# Nanobody substitutions against acetolactate synthase

The target is acetolactate synthase from Roseobacteraceae, possibly a single domain of it.

Target sequence: MCAAMLLLASPLAAAEVPSGQEVVLHEVLVDAQETVTWLRFRFLTPQIAAGATQVSFDVAGQDMLHLCETVALPYIDEYTLSGDKVVISFMDRITEFGQPDPDAVQYFESFRPENGVCMWDEF

Starting nanobody, numbered sequentially rather than by an antibody scheme: EVQLLESGGGLVQPGGSLRLSCAASGFTFSDHLMSWVRQAPGKGPEWVSGIGSDGIWTYYADSVKGRFTISRDNSKNTLYLQMNSLRAEDTAVYYCAKRVQDPSGTKNRTYRGQGTLVTVSS

Backbone model:
């Protein structure tokens, strides 16, 4: 029996974001355009689905900023990615990027990374 | 109607301190991440600091870490920014801010008040 099996247990979802909702990183995209490159981090977040217990956009905003700093920035550094903007996206069900899904609830925020900080990107 | 009213700005010498306040109304303040944004003369807006809905998680731009402290009092619907060790480059209009998702779902916006002027005179 290997003690490492206990160390591989998934961290609790509540310990990962301020709202305590469950988040799973689904996909990372390098969306390179002629004048800007977006680094898109797409998370599956079932609790934003419509209903009595919905995590609203207002509540999820703190989670998106937190994930930008604790997941996206370390990922960018580890894989030496190059980009101008970080986009954090939440979806209540798996969707294909760029395809409309009228049944899905989706939230997003865009950030400008600077010296280990995710700064709000004024649109 | 959402309203954010900033106060506490003024003229201060380098190394001085100020405490900004923001009175919020027209929305459920305790559900929101709140932020301070500043805009120096002739420059674009700059995000300064953010605080989670219950005040546990705080976030700071690198330029203000260790000098500024964000806080909130949800019973008073009020956001604060304690600014210490002020520098000339901190001169700006400071805005209390929240994020809103555009009704079209294609863009987010920052809703902010009218701001309060902080001038750090060297």
């Amino acid at each position: 029996m290997c003690a490492a099996m206990l160390l591989l247990a998934s961290p609790l979802a509540a310990a990962e974001v301020p709202s305590g909702q469950e988040v799973v990183l689904h996909e990372v995209l390098v969306d390179a355009q002629e004048t800007v490159t977006w680094l898109r981090f797409r998370f599956l977040t079932p609790q934003i689905a419509a209903g009595a217990t919905q995590v609203s956009f207002d509540v999820a905003g703190q989670d998106m900023l937190h994930l930008c700093e604790t997941v996206a920035l370390p990922y960018i550094d580890e894989y030496t990615l190059s980009g101008d903007k970080v986009v954090i996206s939440f979806m209540d069900r798996i969707t294909e990027f760029g395809q409309p899904d009228p049944d899905a609830v989706q939230y997003f925020e865009s950030f400008r990374p600077e010296n280990g900080v995710c700064m709000w990107d004024e649109f | 109607e959402v309203q954010l009213l900033e106060s506490g700005g003024g003229l201060v010498q380098p190394g001085g301190s100020l405490r900004l306040s923001c009175a919020a109304s027209g929305f459920t303040f305790s559900d929101h991440l709140m932020s301070w944004v500043r805009q120096a003369p002739g420059k674009g807006p700059e995000w300064v600091s953010g605080i989670g809905s219950d005040g546990i998680w705080t976030y700071y731009a690198d330029s203000v870490k260790g000098r500024f402290t964000i806080s909130r009092d949800n019973s008073k619907n009020t956001l604060y920014l304690q600014m210490n060790s002020l520098r000339a480059e901190d001169t700006a209009v400071y805005y209390c801010a929240k994020r809103v998702q555009d009704p079209s779902g294609t863009k987010n916006r920052t809703y902010r008040g009218q701001g309060t002027l902080v001038t750090v005179s060297s």

Every structure and binding outcome here is a computed prediction, and none has been measured.

## CDR1 and CDR2 on the target's helical face

The first step, L33->K in the binder's CDR1, is predicted to impair binding severely. L33 rests against target Q62, L65 and W120, whereas the lysine variant cannot be placed on the target with confidence. The likely problem is that a charged side chain replaces a hydrophobic one beside a leucine and a tryptophan, where little would compensate for stripping water from the charge. L33 stays.

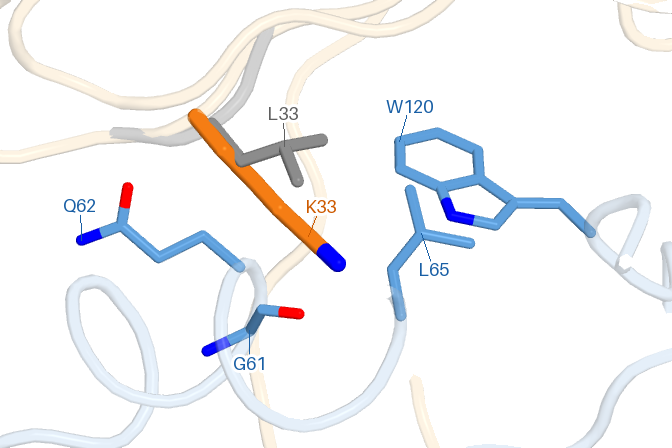
L33->K overlaid on the earlier design's pose, with the old side chain in gray, the new one in orange and target G61, Q62, L65 and W120 in blue. Only one of the repeated predictions is pictured each time, with dashes for its possible hydrogen bonds; the text follows the consensus of the predictions, so the two can differ.

With W57->Y in CDR2, predicted binding is essentially unchanged. Both rings lie against target P18 and H66, and in the variant binder Q101 also reaches target Y107. Proline and histidine are common partners for aromatic faces, and the smaller ring appears to serve about as well as the larger. A tie does not displace the best design so far, so W57 remains.

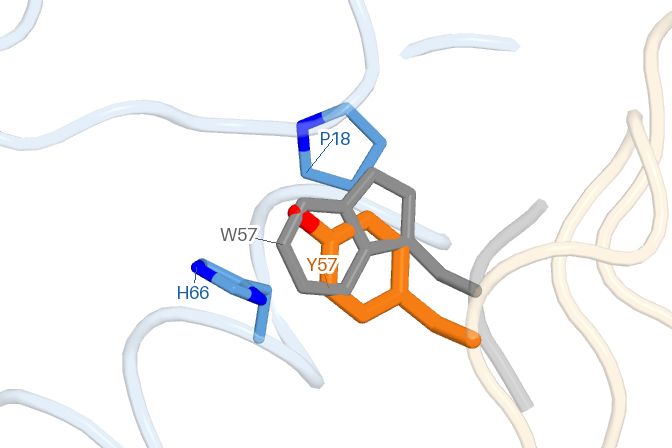
W57->Y beside target P18 and H66.

Back in CDR1, H32->L has a neutral predicted effect. The histidine both touches target D58 and forms a hydrogen bond with it, while the leucine keeps the contact without the bond. This suggests that the hydrogen bond contributes little overall, as often happens when water can satisfy the same groups. The substitution is not adopted at this step.

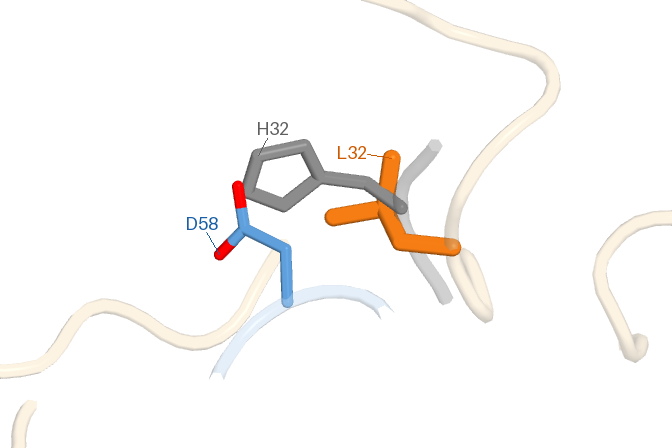
H32->L next to target D58.

Pairing a CDR2 change with one in CDR3, W57->S + K107->M is expected to give a much weaker binder. Beforehand, W57 covers target P18 and H66, and K107 only grazes target F123. Afterward, no reliable complex is predicted. Serine cannot supply the broad surface that tryptophan and tyrosine share, which is a plausible cause, but the two substitutions are not tested separately. Both are discarded.

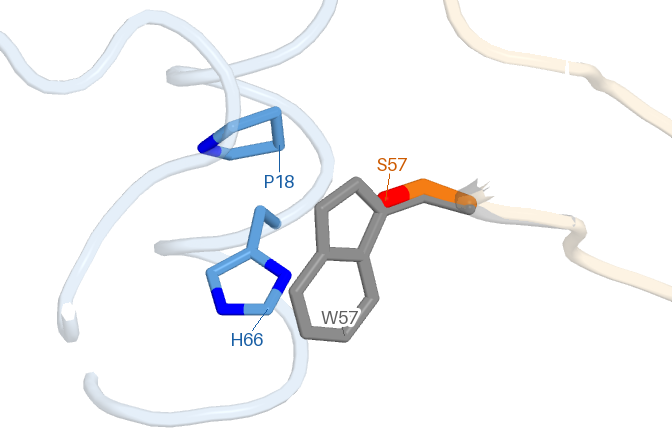
W57->S overlaid on the earlier design's pose, with target P18 and H66.

## The target's strand and the rim of the interface

For N108->F in CDR3, the predicted effect is strongly negative. Binder N108 sits against target F57 and makes two hydrogen bonds to a target strand, one to the backbone of F108 and one to E109. The phenylalanine variant has no dependable binding pose. Its ring lacks the amide needed for those bonds and may also be too bulky for the space. The starting sequence is still the best design so far.

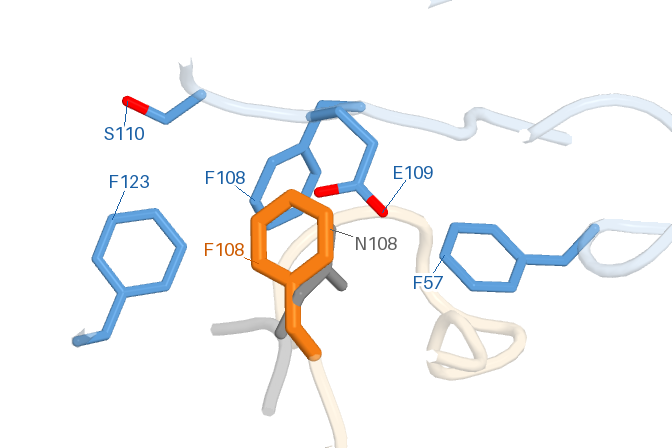
N108->F overlaid on the earlier design's pose, among target F57, F108, E109, S110 and F123.

The next step, D31->E + I56->R, spans CDR1 and CDR2 and is predicted to improve binding. D31 lies against target V59, while the longer E31 only brushes target D58 and V59. I56 has no consistent partner, and R56 just reaches target P18.

Such light contacts do not explain the gain by themselves. One possibility is that a long, positively charged side chain suits a site rich in acidic residues. Both substitutions are carried forward.

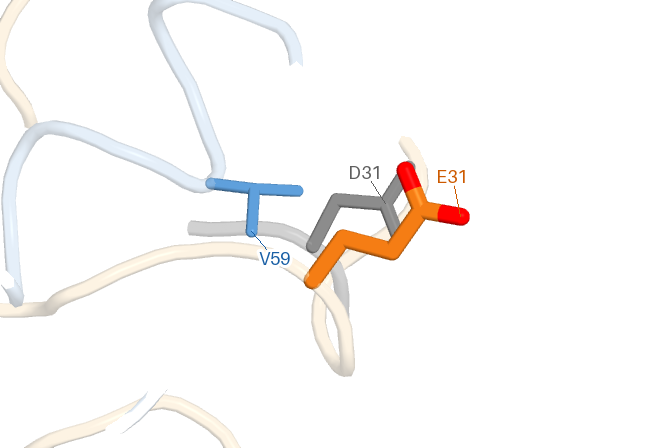
D31->E beside target V59.

Reversing one of them with E31->D leaves predicted binding about the same. The aspartate settles back against target V59, replacing the glutamate's faint contacts with target D58 and V59. This variant differs from the start only by R56, so the comparison points to the arginine as the source of the previous gain. The best design so far keeps E31 and R56.

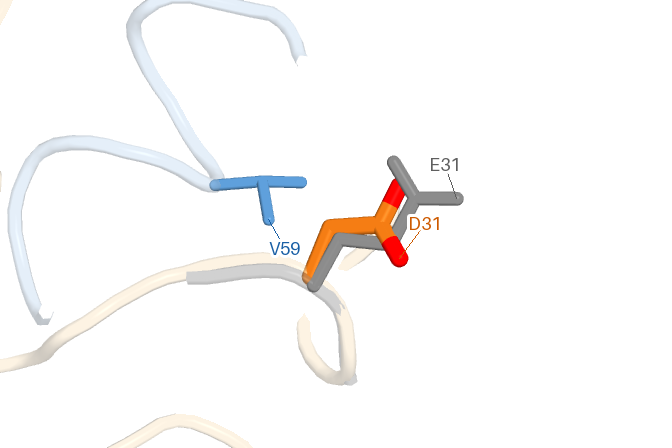
E31->D beside target V59.

Predicted binding is far weaker after E31->F + T110->I, in CDR1 and CDR3. E31 lies at the fringe of target D58 and V59, and T110 now leans on target F123, although in the starting design it forms a hydrogen bond with target E122. The variant yields no trustworthy pose from which to read new contacts. Either hydrophobic replacement could be a poor fit near those acidic residues, and the step cannot tell them apart. Neither is kept.

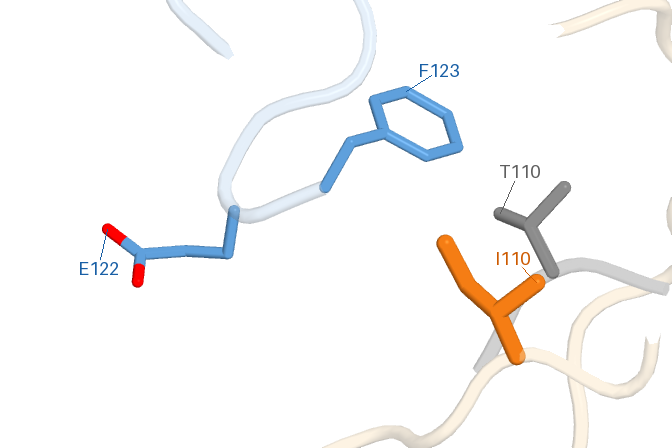
T110->I with target E122 and F123.

H32->L now returns in the design carrying E31 and R56, and here it is expected to help. The local change is the same as before: the hydrogen bond to target D58 goes, and the contact remains. Elsewhere, binder R99 gains close contact with target E109.

Leucine may let the neighboring loops settle differently in this background, though the contacts do not establish that. A substitution that is neutral in one sequence can thus be worth another try after other positions change. L32 joins the best design so far.

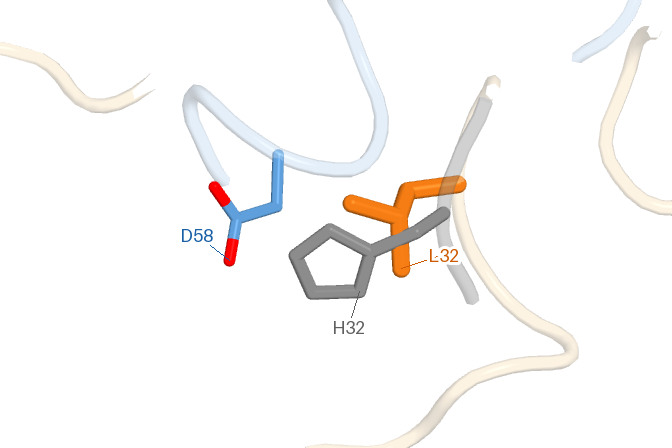
H32->L with target D58.

## The patch around target W120 and its flanks

At the base of CDR3, R99->N is expected to hurt badly. R99 lies along target E109 and W120, forms a salt bridge with E109 and donates a hydrogen bond to the backbone of target E122. With asparagine, the binder's placement becomes uncertain. A short, neutral side chain probably cannot span these partners, and it has no charge to pair with the glutamate. R99 is retained.

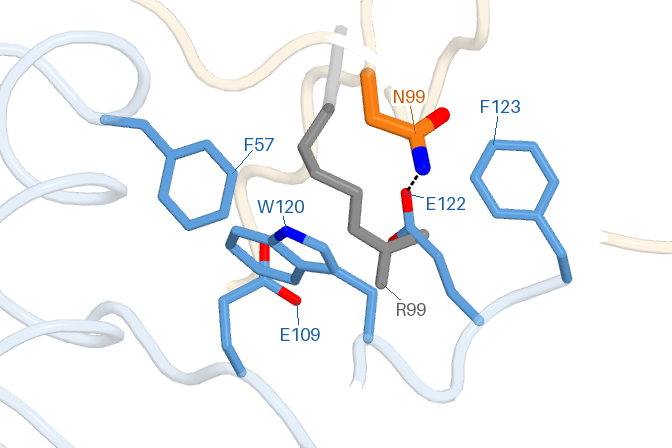
R99->N among target F57, E109, W120, E122 and F123.

Farther along CDR3, K107->V has a negative predicted effect. Both side chains merely skim target F108, so the direct contacts offer no explanation. The losses appear elsewhere, between binder S35 and target W120, binder W47 and target V117, and in the packing of binder R99 against target E109. Valine branches close to the backbone and may alter the loop's shape enough to shift the binder. The lysine stays.

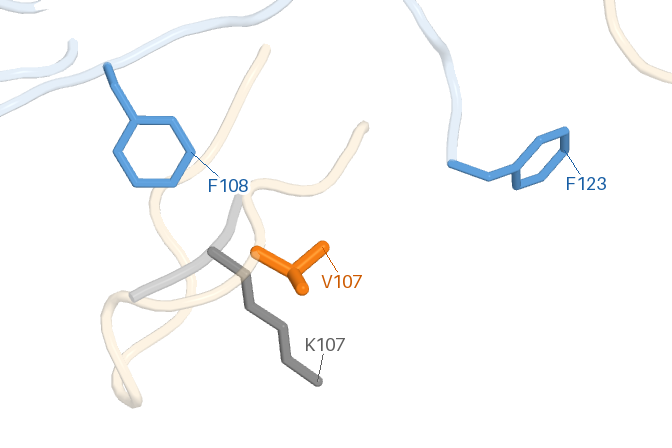
K107->V near target F108 and F123.

The CDR1 variant L33->M is expected to be a weaker binder. Methionine meets the same target residues as leucine, Q62, L65 and W120, but binder W47 loses its contact with target V117, and binder R99 fits less closely against target E109. Hydrophobic character alone seems insufficient here, perhaps because the longer, more flexible chain seats the binder differently. L33 is kept.

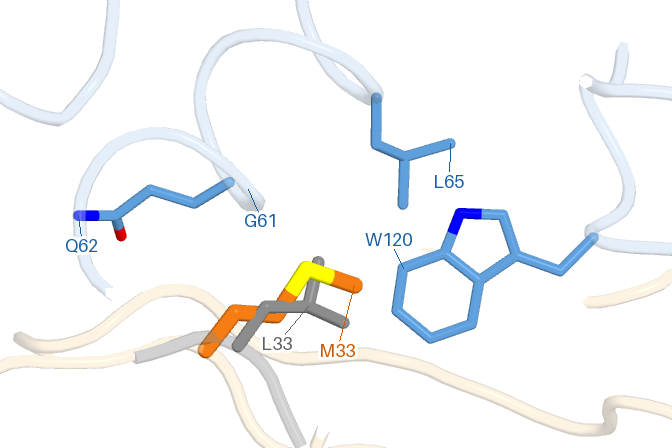
L33->M among target G61, Q62, L65 and W120.

Changing CDR1 and CDR3 together through S35->G + R99->W is predicted to impair binding greatly. Both original residues touch target W120, and R99 also holds target E109 and the backbone of target E122. No convincing complex emerges for the variant. Tryptophan offers bulk without a salt bridge, which fits the idea that this position needs arginine's charge and reach. However, glycine also removes a contacting side chain, so the loss cannot be assigned to either alone. The pair is dropped.

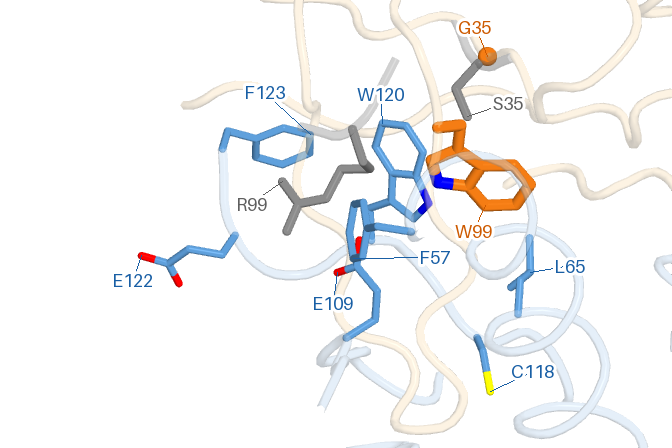
S35->G + R99->W overlaid on the earlier design's pose, with target F57, L65, E109, C118, W120, E122 and F123.

With L32->Y + R56->I, in CDR1 and CDR2, predicted binding is much weaker. Tyrosine keeps the contact with target D58 and restores a hydrogen bond to it, while isoleucine gives up the arginine's light touch on target P18. Binder W47, Y59 and R99 also lose packing against target V117, E69 and E109, respectively. The step removes two residues linked to earlier gains, so both changes may contribute, and the added hydrogen bond does not make up the difference. L32 and R56 remain.

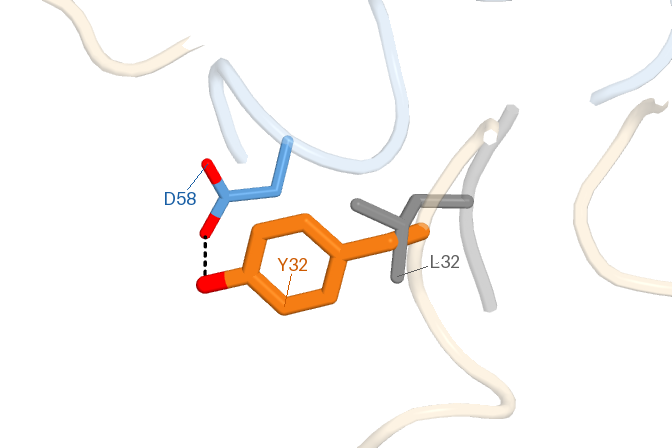
L32->Y next to target D58.

L33->V in CDR1 has a large negative predicted effect. Of leucine's three target partners, valine retains Q62 and loses L65 and W120. Binder T110 gains a hydrogen bond to the backbone of target E122, but binder A61 and R99 lose packing against target M119 and E109. Valine appears too short to reach the hydrophobic pair. Taken with lysine and methionine, it suggests that this site selects for leucine's length and shape as well as its nonpolar character. L33 stays in place.

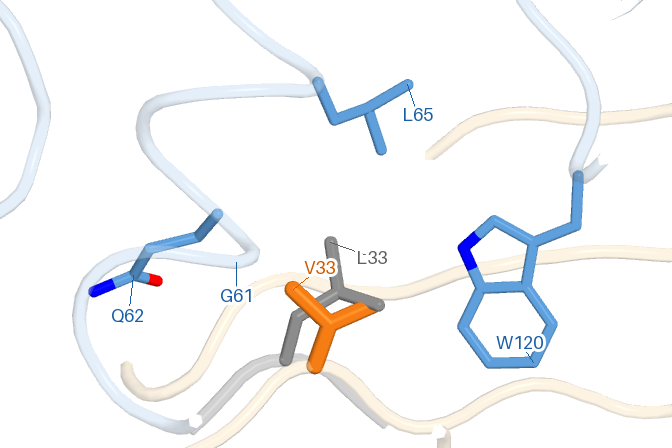
L33->V among target G61, Q62, L65 and W120.

## The loops beside target F57 and P18

The combination E31->M + Q101->F, in CDR1 and CDR3, is expected to hurt. M31 rests on target V59, where E31 only brushes target D58, V59 and Q62. F101 keeps the glutamine's contact with target F57 and adds target Y107 and F108, while binder K107 comes against target E122.

Binder N108, however, loses its contact with target F57. The new ring may crowd that asparagine, though the methionine's share in the outcome is unknown. More contacts need not mean stronger predicted binding, and neither substitution is carried forward.

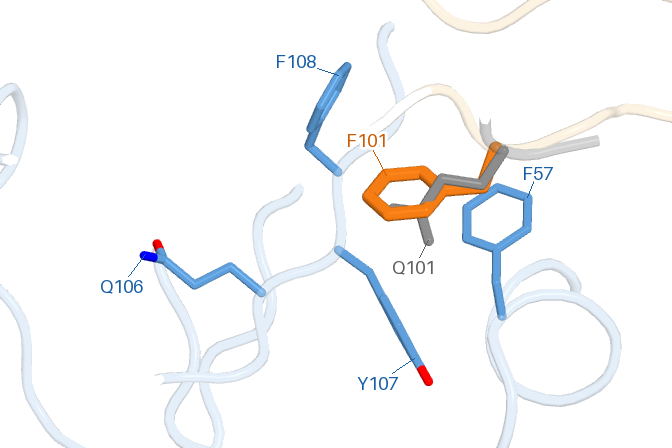
Q101->F with target F57, Q106, Y107 and F108.

A far weaker binder is expected from N108->M in CDR3. Methionine still touches target F57 and E109 and also lies against target F108, but the asparagine's hydrogen bonds to the F108 backbone and to E109 are gone. Since a flexible nonpolar chain and an aromatic ring both fare poorly here, those polar bonds are probably what the position contributes most. The best design so far retains N108.

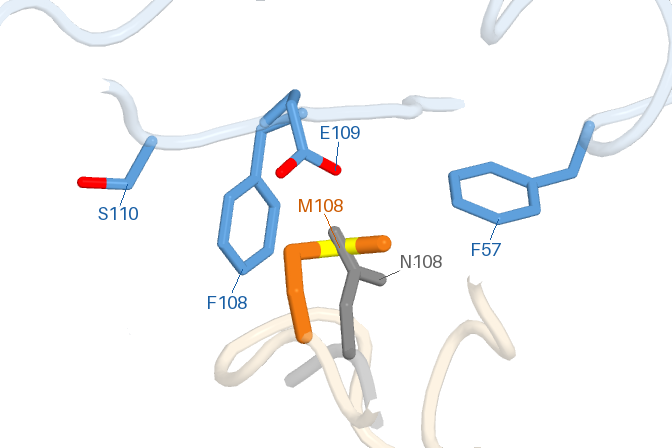
N108->M among target F57, F108, E109 and S110.

After G52->S in CDR2, predicted binding is stronger. Glycine makes only a glancing contact with target Q62, whereas serine fits against target P18. The small side chain may fill unused space or steady the loop, since serine allows fewer backbone conformations. Binder R99 loses some packing against target E109 here too, so that contact alone is a poor guide to the outcome. S52 is adopted.

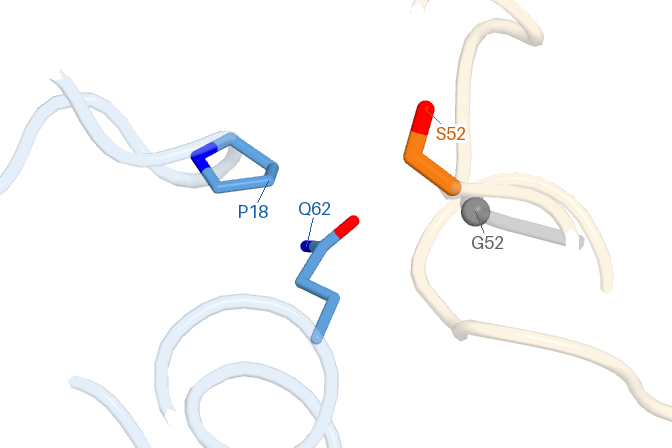
G52->S with target P18 and Q62.

## The interface as a whole

The best design overall carries D31->E + H32->L + G52->S + I56->R, and its predicted binding is far stronger than that of the starting nanobody.

Final sequence: EVQLLESGGGLVQPGGSLRLSCAASGFTFSELLMSWVRQAPGKGPEWVSGISSDGRWTYYADSVKGRFTISRDNSKNTLYLQMNSLRAEDTAVYYCAKRVQDPSGTKNRTYRGQGTLVTVSS

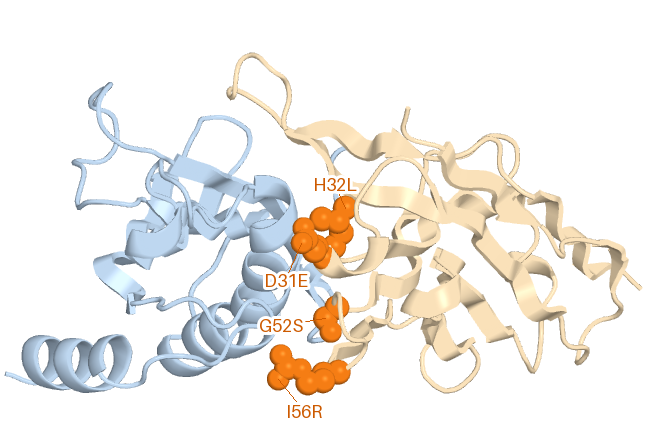
The final complex, with the target in pale blue, the binder in pale orange and the side chains that differ from the start as orange spheres.

The final complex is modelled with confidence. In it, binder R56 forms a salt bridge with target E16 and a hydrogen bond to the backbone of target P18, which supports the idea that its charge is useful. The binder's framework also takes part, although no step tests it: V37, P45, W47 and A61 together cover target V117, M119, W120 and F123.

At the center of the interface, the predictions favor keeping three binder residues. L33 supplies a hydrophobic side chain of suitable length and shape for target L65 and W120. R99 supplies a long, positively charged one that pairs with target E109 and reaches W120 and the E122 backbone. N108 supplies a compact amide that forms hydrogen bonds with the target strand at F108 and E109.

Around target E16, P18 and H66, the predictions favor a binder with serine at 52, arginine at 56 and an aromatic ring at 57, where tryptophan and tyrosine perform alike. Beside target D58 and V59, they accept either acidic residue at binder position 31 and prefer leucine at 32 once E31 and R56 are present.

They disfavor a charged, shorter or longer side chain at binder position 33, the loss of arginine at 99, nonpolar replacements at 108 and valine at 107. Overall, they favor a binder that preserves its closely fitted center and adjusts the CDR1 and CDR2 residues around it.